# Shaping a minibinder against a PepSY-like domain protein

Our target was a beta-lactamase-inhibitor-like, PepSY-like domain-containing protein from Actinomycetes, or possibly a single domain of it.

Here is its sequence: MPEISGVITTHLRALGAGTRDRVVFAILTRNPYFIEDLPVTRDDGEVWVDIANIKDGVLLRFRDGELDSVRTSARQEGDYYPYPEPEQLISGLDVSTVTPEDVAAVLGEPSEKQPRDEDGGTHGLRYDVDGGVVTLTFRDDQLTTVTVSRS

The site on the target combined helical residues R22, F25, L28 and T29 with the loops T19 to D21 and P32 to L38, plus I51 from a strand.

We began with this 92-residue minibinder: VSAEIPVVLRALDGELEIEVTLNDDNTLDVRVLSASSGSLVATATVDIDDLEAGPVELDLVVVDDDDRPFKVMLLVEDDEVVIVAYPVKSSR

Modelled complex:
Amino acid sequence: MPEISGVITTHLRALGAGTRDRVVFAILTRNPYFIEDLPVTRDDGEVWVDIANIKDGVLLRFRDGELDSVRTSARQEGDYYPYPEPEQLISGLDVSTVTPEDVAAVLGEPSEKQPRDEDGGTHGLRYDVDGGVVTLTFRDDQLTTVTVSRS
Amino acid sequence: VSAEIPVVLRALDGELEIEVTLNDDNTLDVRVLSASSGSLVATATVDIDDLEAGPVELDLVVVDDDDRPFKVMLLVEDDEVVIVAYPVKSSR
């Protein structure tokens, strides 16, 4: 199982936690522009709440009050701006410039590779790590997002 | 001579100021002010013993000029009071 460290370790530790837990507090205090969005009830009855920092490119998604995922933008993604500390998110990588080969050199072989879709633009690398799953999504071999999620 | 706990304000959005006063009865008075007007927009009192047991959420619906509610959360970390405040979208 690959070892991963950096700011992303804070995200992994917070999976499954609620907004009042110290581990979530550590994420919210690192970057100042978070906004909690309105709850959304999905068809299966699960209640989803987003706490988003569009200026620093960080999105926390809670499912039934438990942190389900943290997405960090490496490049502009929709309305989200790039994460401002690209060398700190994952130790050993600069997420603003990294290629898929660079990721493999630091993290080793992924647990799963998602092939390019029909437009040739989007693919992903999945790493099963201690505490969760790290998914790196590339568009045209440029990293767009890093998502930490529950298994 | 009063005992003071250092206060560290983190993750503040918008134009809010937060003032914290330690009282003689081992409680914290938290005052939230509009930075632009100086008006008091919310207040709460928190027992330090509750903070030492774990993080405390002050569910203060603080309305600024645009009627934006806020959540304010406090905890004691390494002999400091750490405060996080962030806006919450409303349906109105």

All the structures and binding outcomes you'll meet were computed, and none was measured.

At the outset, binder residues M73 and L75 on strand 6, with V82 and V84 on strand 7, gathered around target F25. The binder's P87 and K89 made backbone-to-backbone hydrogen bonds with target E36, while its K71 and K89 formed salt bridges to target E36 and D37, respectively. A script chose the replacements, applying each step to the best design so far, which I'll call the incumbent.

## 1. E57->D, K71->Q, L75->Q and K89->D

Carrying these replacements, the binder formed a far weaker predicted interaction than the incumbent, and no reliable pose emerged. Binder E57 had only grazed target R20, but the lysines had supplied salt bridges and L75 had rested against target F25. Putting an acid beside target D37 may have hurt, though we can't separate the effects.

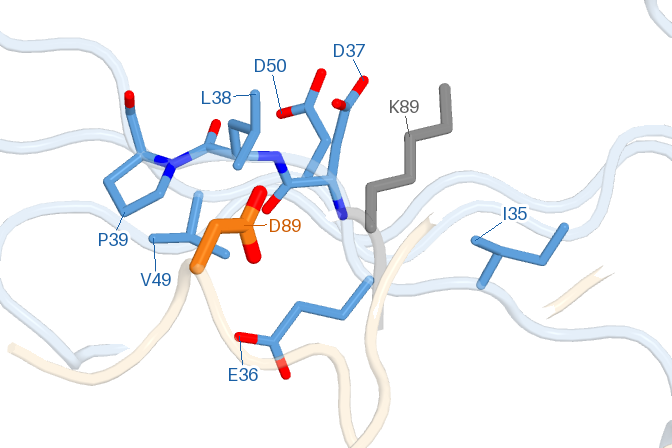
K89->D, overlaid on the earlier pose near target I35, E36 and D37, with the old side chain gray, the new one orange and target residues blue. Dashes in these pictures mark polar contacts in a single prediction; only those that persist from model to model count as bonds in the text.

## 2. M73->I

The M73->I variant was predicted to bind less strongly than the incumbent. Methionine had lain against target F25, whereas the variant couldn't be placed with confidence. Perhaps a shorter, branched side chain lacked the necessary reach.

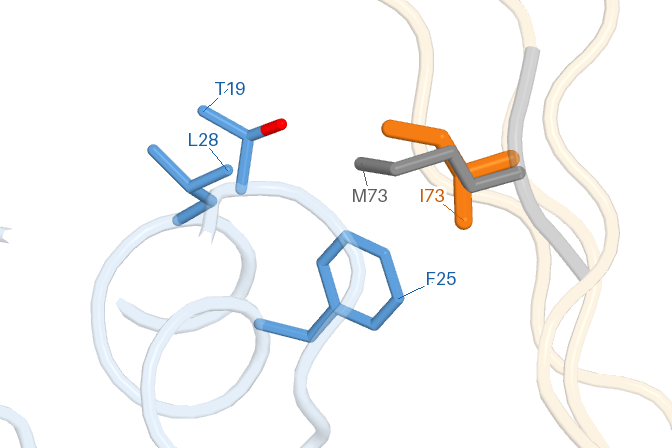
M73->I beside target T19, F25 and L28.

## 3. V56->Q

When V56->Q was introduced, the modelled complex was weaker. This strand 5 valine had no consistent target contact, and the new pose was uncertain, so contacts offered no explanation. Valine's preference for strands may have mattered.

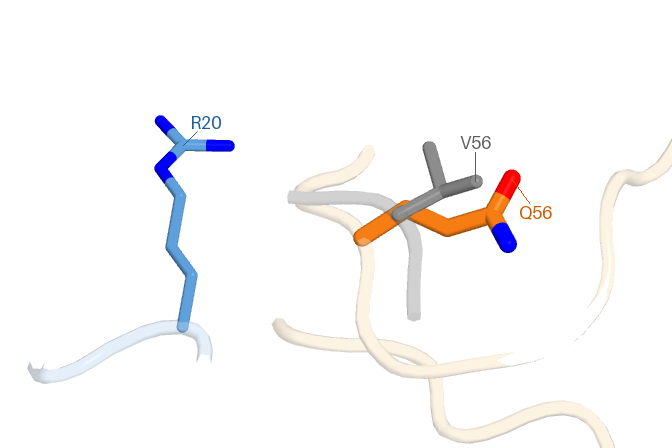
V56->Q with target R20.

## 4. V56->W, E57->W, Y86->K and S91->L

With these replacements, predicted affinity fell sharply, leaving no dependable pose. Binder Y86 had leaned on target E36, while the other positions had touched the target lightly at most. Neighbouring tryptophans might have disturbed strand 5, but no single replacement could be blamed.

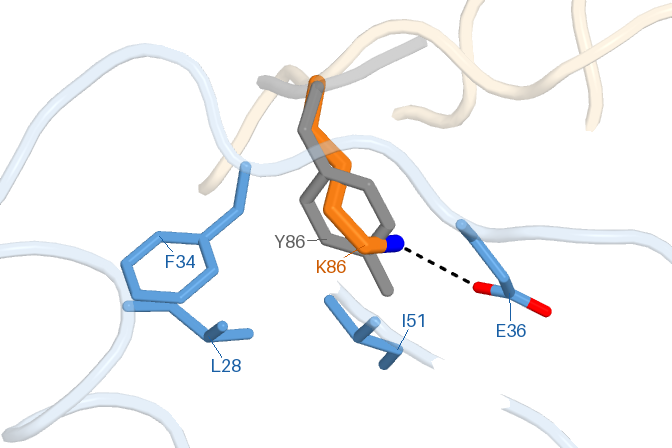
Y86->K among target L28, F34, E36 and I51.

## 5. P87->L

Once P87->L was in place, binding was expected to stay about level with the incumbent. Like proline, leucine on strand 7 touched target I35 and hydrogen-bonded to the backbone of target E36. That bond used the binder's main chain, which probably explains the tolerance. Proline stayed.

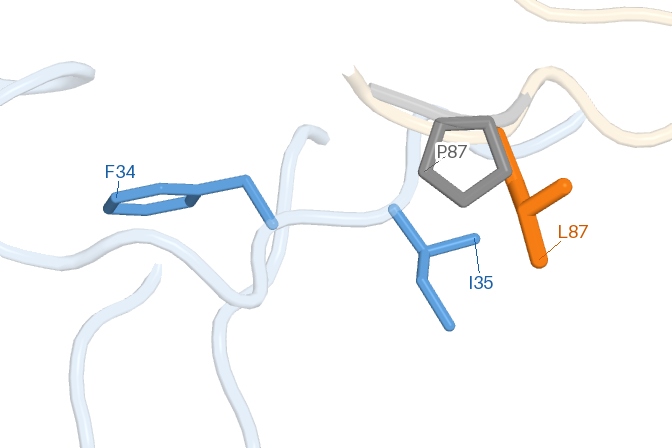
P87->L beside target F34 and I35.

## 6. Y86->F

Carrying Y86->F, the binder roughly matched the incumbent in computed binding. Either ring on strand 7 lay against target E36, suggesting that the hydroxyl contributed little. The replacement wasn't kept.

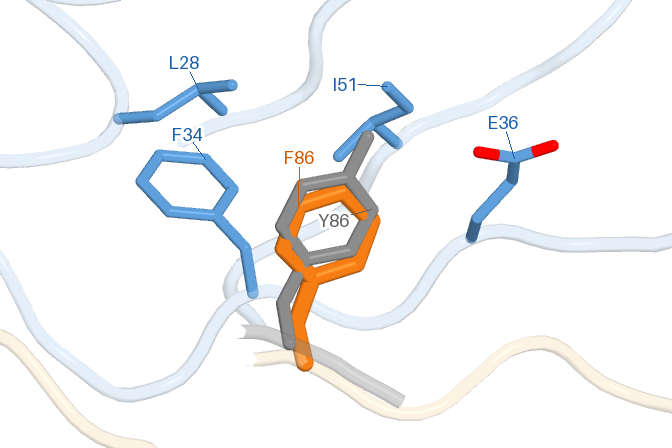
Y86->F among target L28, F34, E36 and I51.

## 7. P6->D

The P6->D variant was predicted to bind about as strongly as the incumbent. Neither residue in this binder loop held a lasting target contact. Elsewhere, binder Y86 met target F34 and binder R10 left target T29, and the variant was set aside.

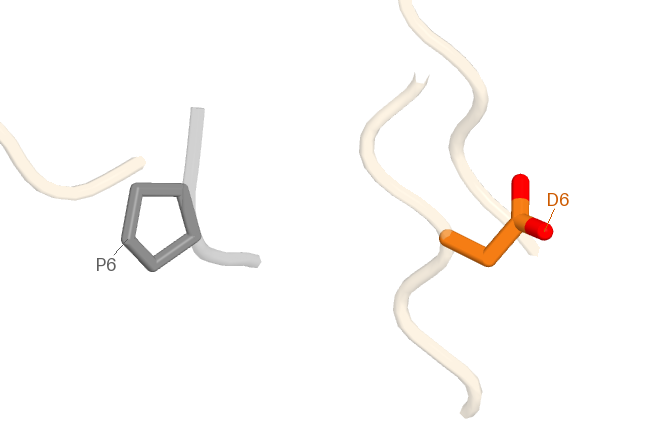
P6->D, with the old binder overlaid on the new pose and no target residue near enough to draw.

## 8. Y86->R

When Y86->R was introduced, the modelled complex was about as tight as before. Arginine turned the contact with target E36 into a salt bridge and reached target I51. Why no gain? Possibly the cost of stripping water from the charges cancelled their attraction. Tyrosine remained.

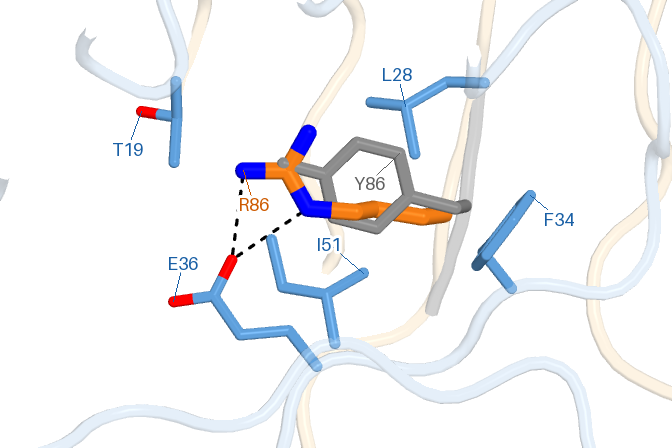
Y86->R with target L28, F34, E36 and I51.

## 9. L12->V, P55->T, L75->F and P87->R

With these replacements, predicted affinity stayed roughly where it was. In the binder's loops, V12 still brushed target P32, and T55 hydrogen-bonded to target R20, whereas proline had touched target R22. Binder F75 remained against target F25, while binder R87 kept the backbone bond but lost target I35. Gains and losses may have balanced, and nothing was carried forward.

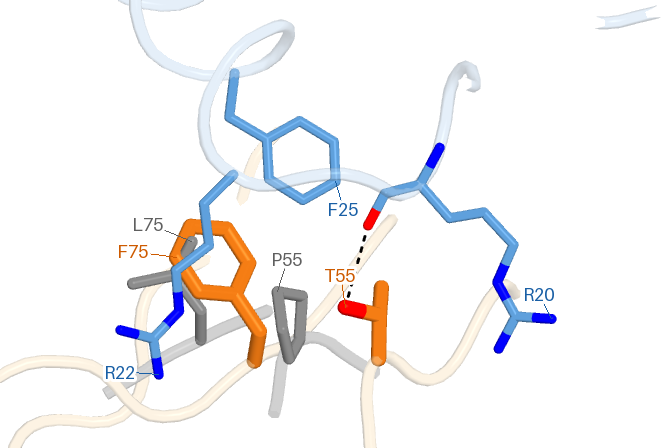
P55->T and L75->F near target R20, R22 and F25.

## 10. K71->R, M73->Q, S90->T and S91->R

For this variant, binding was expected to remain about level. Binder R71 preserved the salt bridge to target E36. Binder Q73 stayed against target F25 and added hydrogen bonding to target T19, consistent with a long, flexible side chain suiting that position. In the binder's tail, T90 still skimmed target L38, while R91 settled against it. The starting design remained the incumbent.

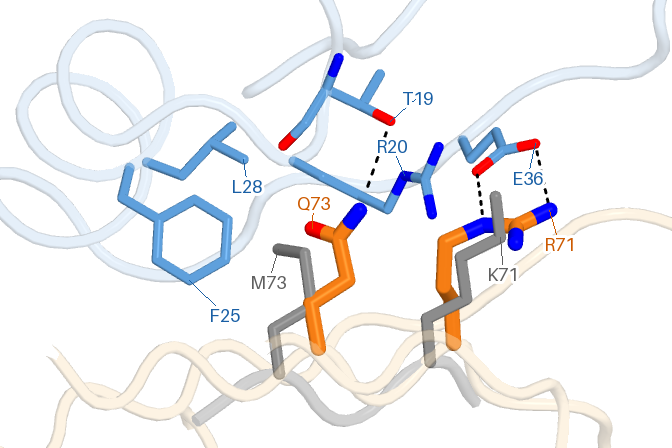
M73->Q and K71->R with target T19, F25 and E36.

## 11. V82->D

Carrying V82->D, the binder formed a stronger predicted interaction and became the incumbent. You might not expect an acid to suit an aromatic neighbour, yet aspartate on strand 7 lay against target F25, as valine had. Elsewhere, binder M73 and V84 gained target L28, binder E57 hydrogen-bonded to target T19, and binder R10 lost target T29. The benefit may have come from a shift in how the sheet sat.

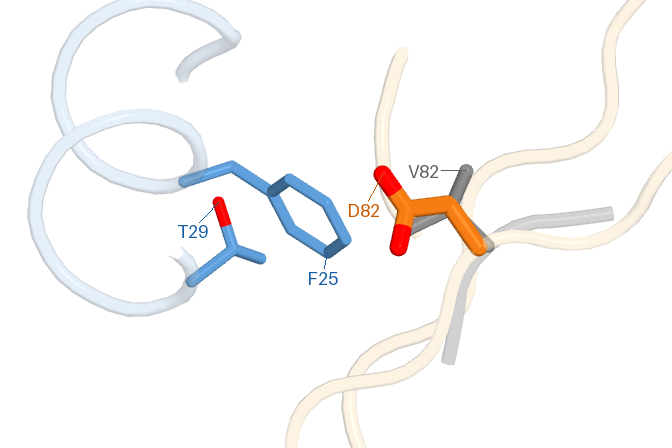
V82->D beside target F25 and T29.

## 12. D82->N

The D82->N variant was predicted to bind less strongly, so aspartate stayed. Asparagine, similar in shape but neutral, still touched target F25. Since aspartate had also beaten neutral valine, charge seemed to matter, although no salt bridge at this position explained it.

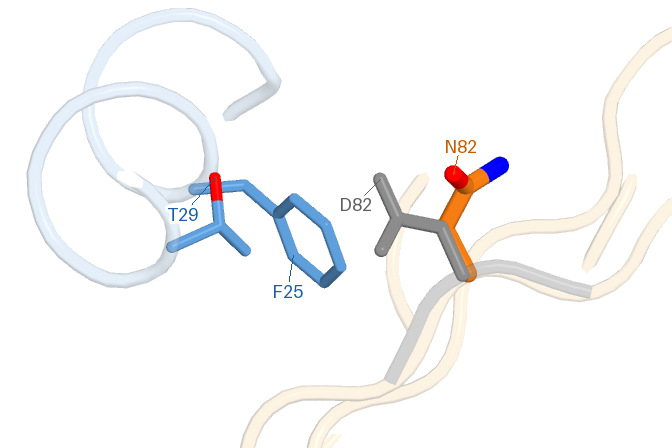
D82->N beside target F25 and T29.

## 13. E57->G, L75->F, P87->D and V88->I

With these replacements, computed affinity dropped steeply, and no trustworthy pose remained. Glycine removed the side chain at a position that had bonded to target T19, and may have loosened strand 5. Binder P87 and V88 had contacted target E36, which a new acid might repel. F75 had been tolerated in step 9, but in different company, so the cause stayed unresolved.

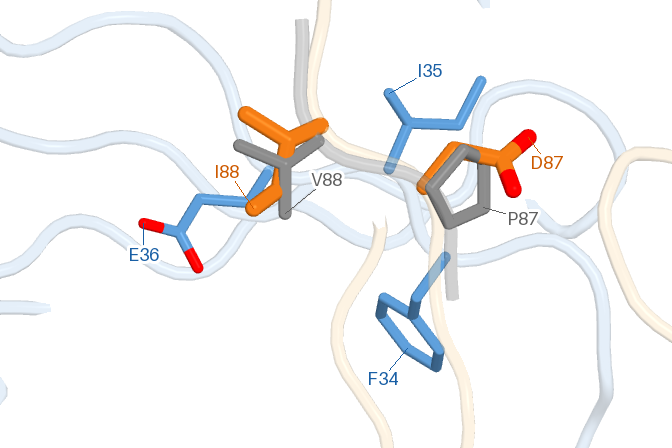
P87->D and V88->I along target F34, I35 and E36.

## 14. E57->V

Once E57->V was made, binding was expected to increase, giving us a new incumbent. Valine gave up the hydrogen bond to target T19 and rested against target R20. Binder K71 gained packing against target E36, while binder P55 lost target F25 and binder M73 lost target L28. A compact, strand-favoring residue plausibly suited the hydrocarbon stretch of that arginine.

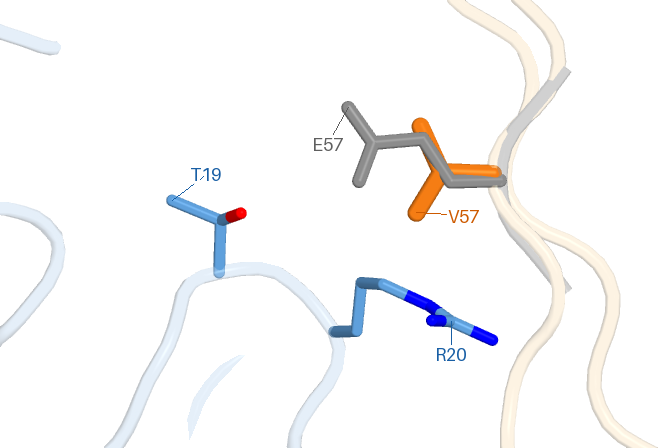
E57->V near target T19 and R20.

## 15. D13->H, L74->S, E77->K and K89->R

Carrying these replacements, the binder formed a much weaker predicted interaction, with no convincing pose. Binder D13 had touched target Y33, and binder L74 had scarcely reached target F25. The binder's E77 and K89 had formed salt bridges with target R22 and D37, respectively. Reversing the charge opposite target R22 was a natural suspect, though serine might also have destabilized strand 6.

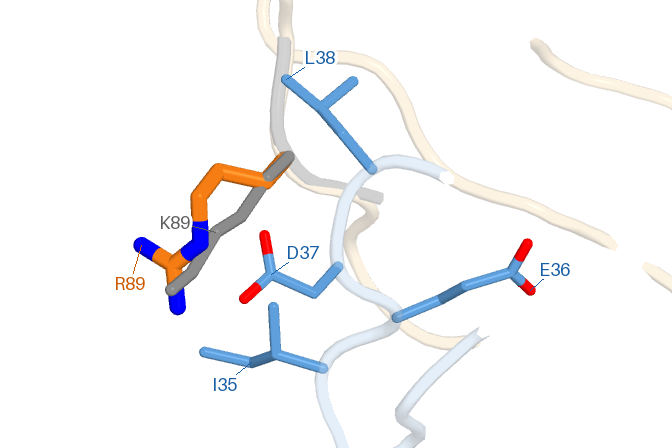
K89->R along target I35, E36, D37 and L38.

## 16. A44->V, V61->Y, V84->Y and Y86->F

This variant was predicted to bind more strongly, and all its replacements were kept. Binder positions 44 and 61 had no persistent target contact before or after. Binder Y84 retained valine's contacts with target F25, L28 and T29, reached target P32, and hydrogen-bonded to the backbone of target P32 and F34. Binder F86 kept target L28, F34 and E36 and added I51.

On strand 5, binder V57 gained target D21 and R22, and binder D59 bonded to target T19, while binder P55 and K71 lost some packing. Y84, pairing a ring with a hydroxyl, offered an appealing explanation, but it was never tested alone.

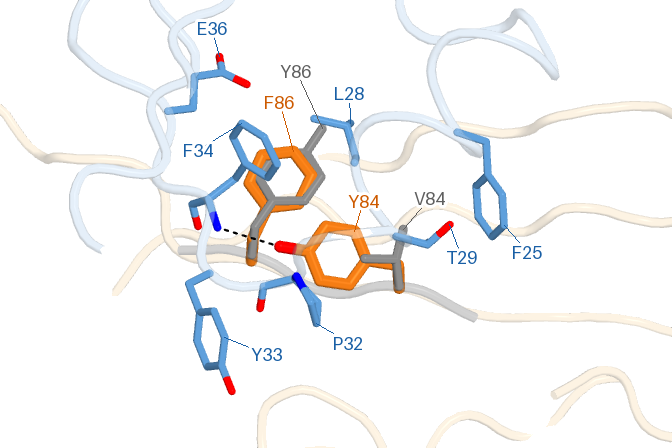
V84->Y and Y86->F with target F25, L28, T29, P32, F34 and E36.

## 17. L75->E

When L75->E was introduced, the modelled complex was weaker, and leucine stayed. Glutamate kept the contacts with target R22 and F25 and even added a salt bridge to that arginine, while binder V57 lost target D21. Placing a charge in this hydrophobic spot probably cost more than the bridge repaid.

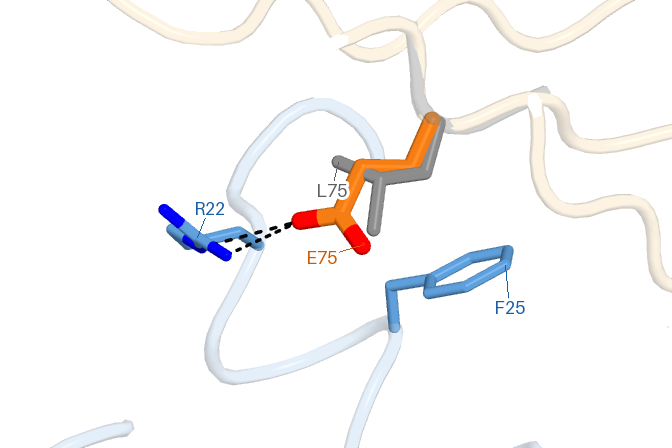
L75->E beside target R22 and F25.

## What this target wanted

The best design came from step 16 and carried A44->V, E57->V, V61->Y, V82->D, V84->Y and Y86->F. Its predicted binding was far better than at the start, and its interface was modelled with confidence.

Here is its sequence: VSAEIPVVLRALDGELEIEVTLNDDNTLDVRVLSASSGSLVATVTVDIDDLEAGPVVLDLYVVDDDDRPFKVMLLVEDDEVDIYAFPVKSSR

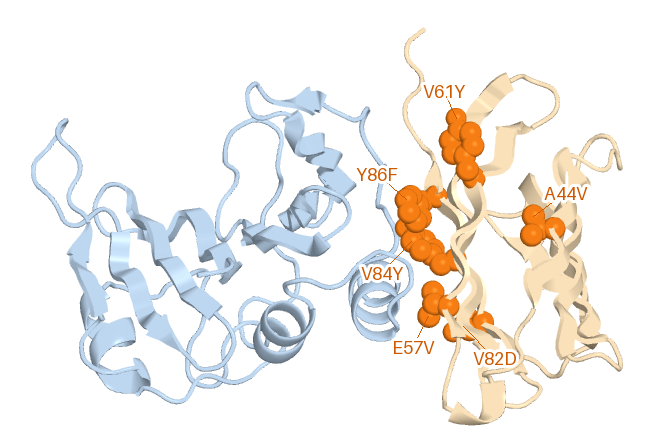
The whole final complex, with the target pale blue, the binder pale orange and side chains that differ from the start as orange spheres.

So what should you take home? Around target F25, the predictions favored a flexible side chain at binder position 73, a hydrophobic one at 75 and aspartate at 82. They favored valine at binder position 57, against target R20. They also favored the combination containing binder Y84, which reached the target's loop backbone, and F86, although position 86 tolerated tyrosine and arginine too.

Binder positions 87 and 89 held target E36 through the backbone. Complementary charges completed the interface: binder D59 and E77 faced target R20 and R22, and binder K71 and K89 faced target E36 and D37.

In the binder, the predictions disfavored glutamine at 56, isoleucine at 73, glutamate at 75 and asparagine in place of D82, along with combinations that reversed the charge at 77 or 89. They favored keeping the existing charge pairs, but a new salt bridge was not enough on its own to improve a design.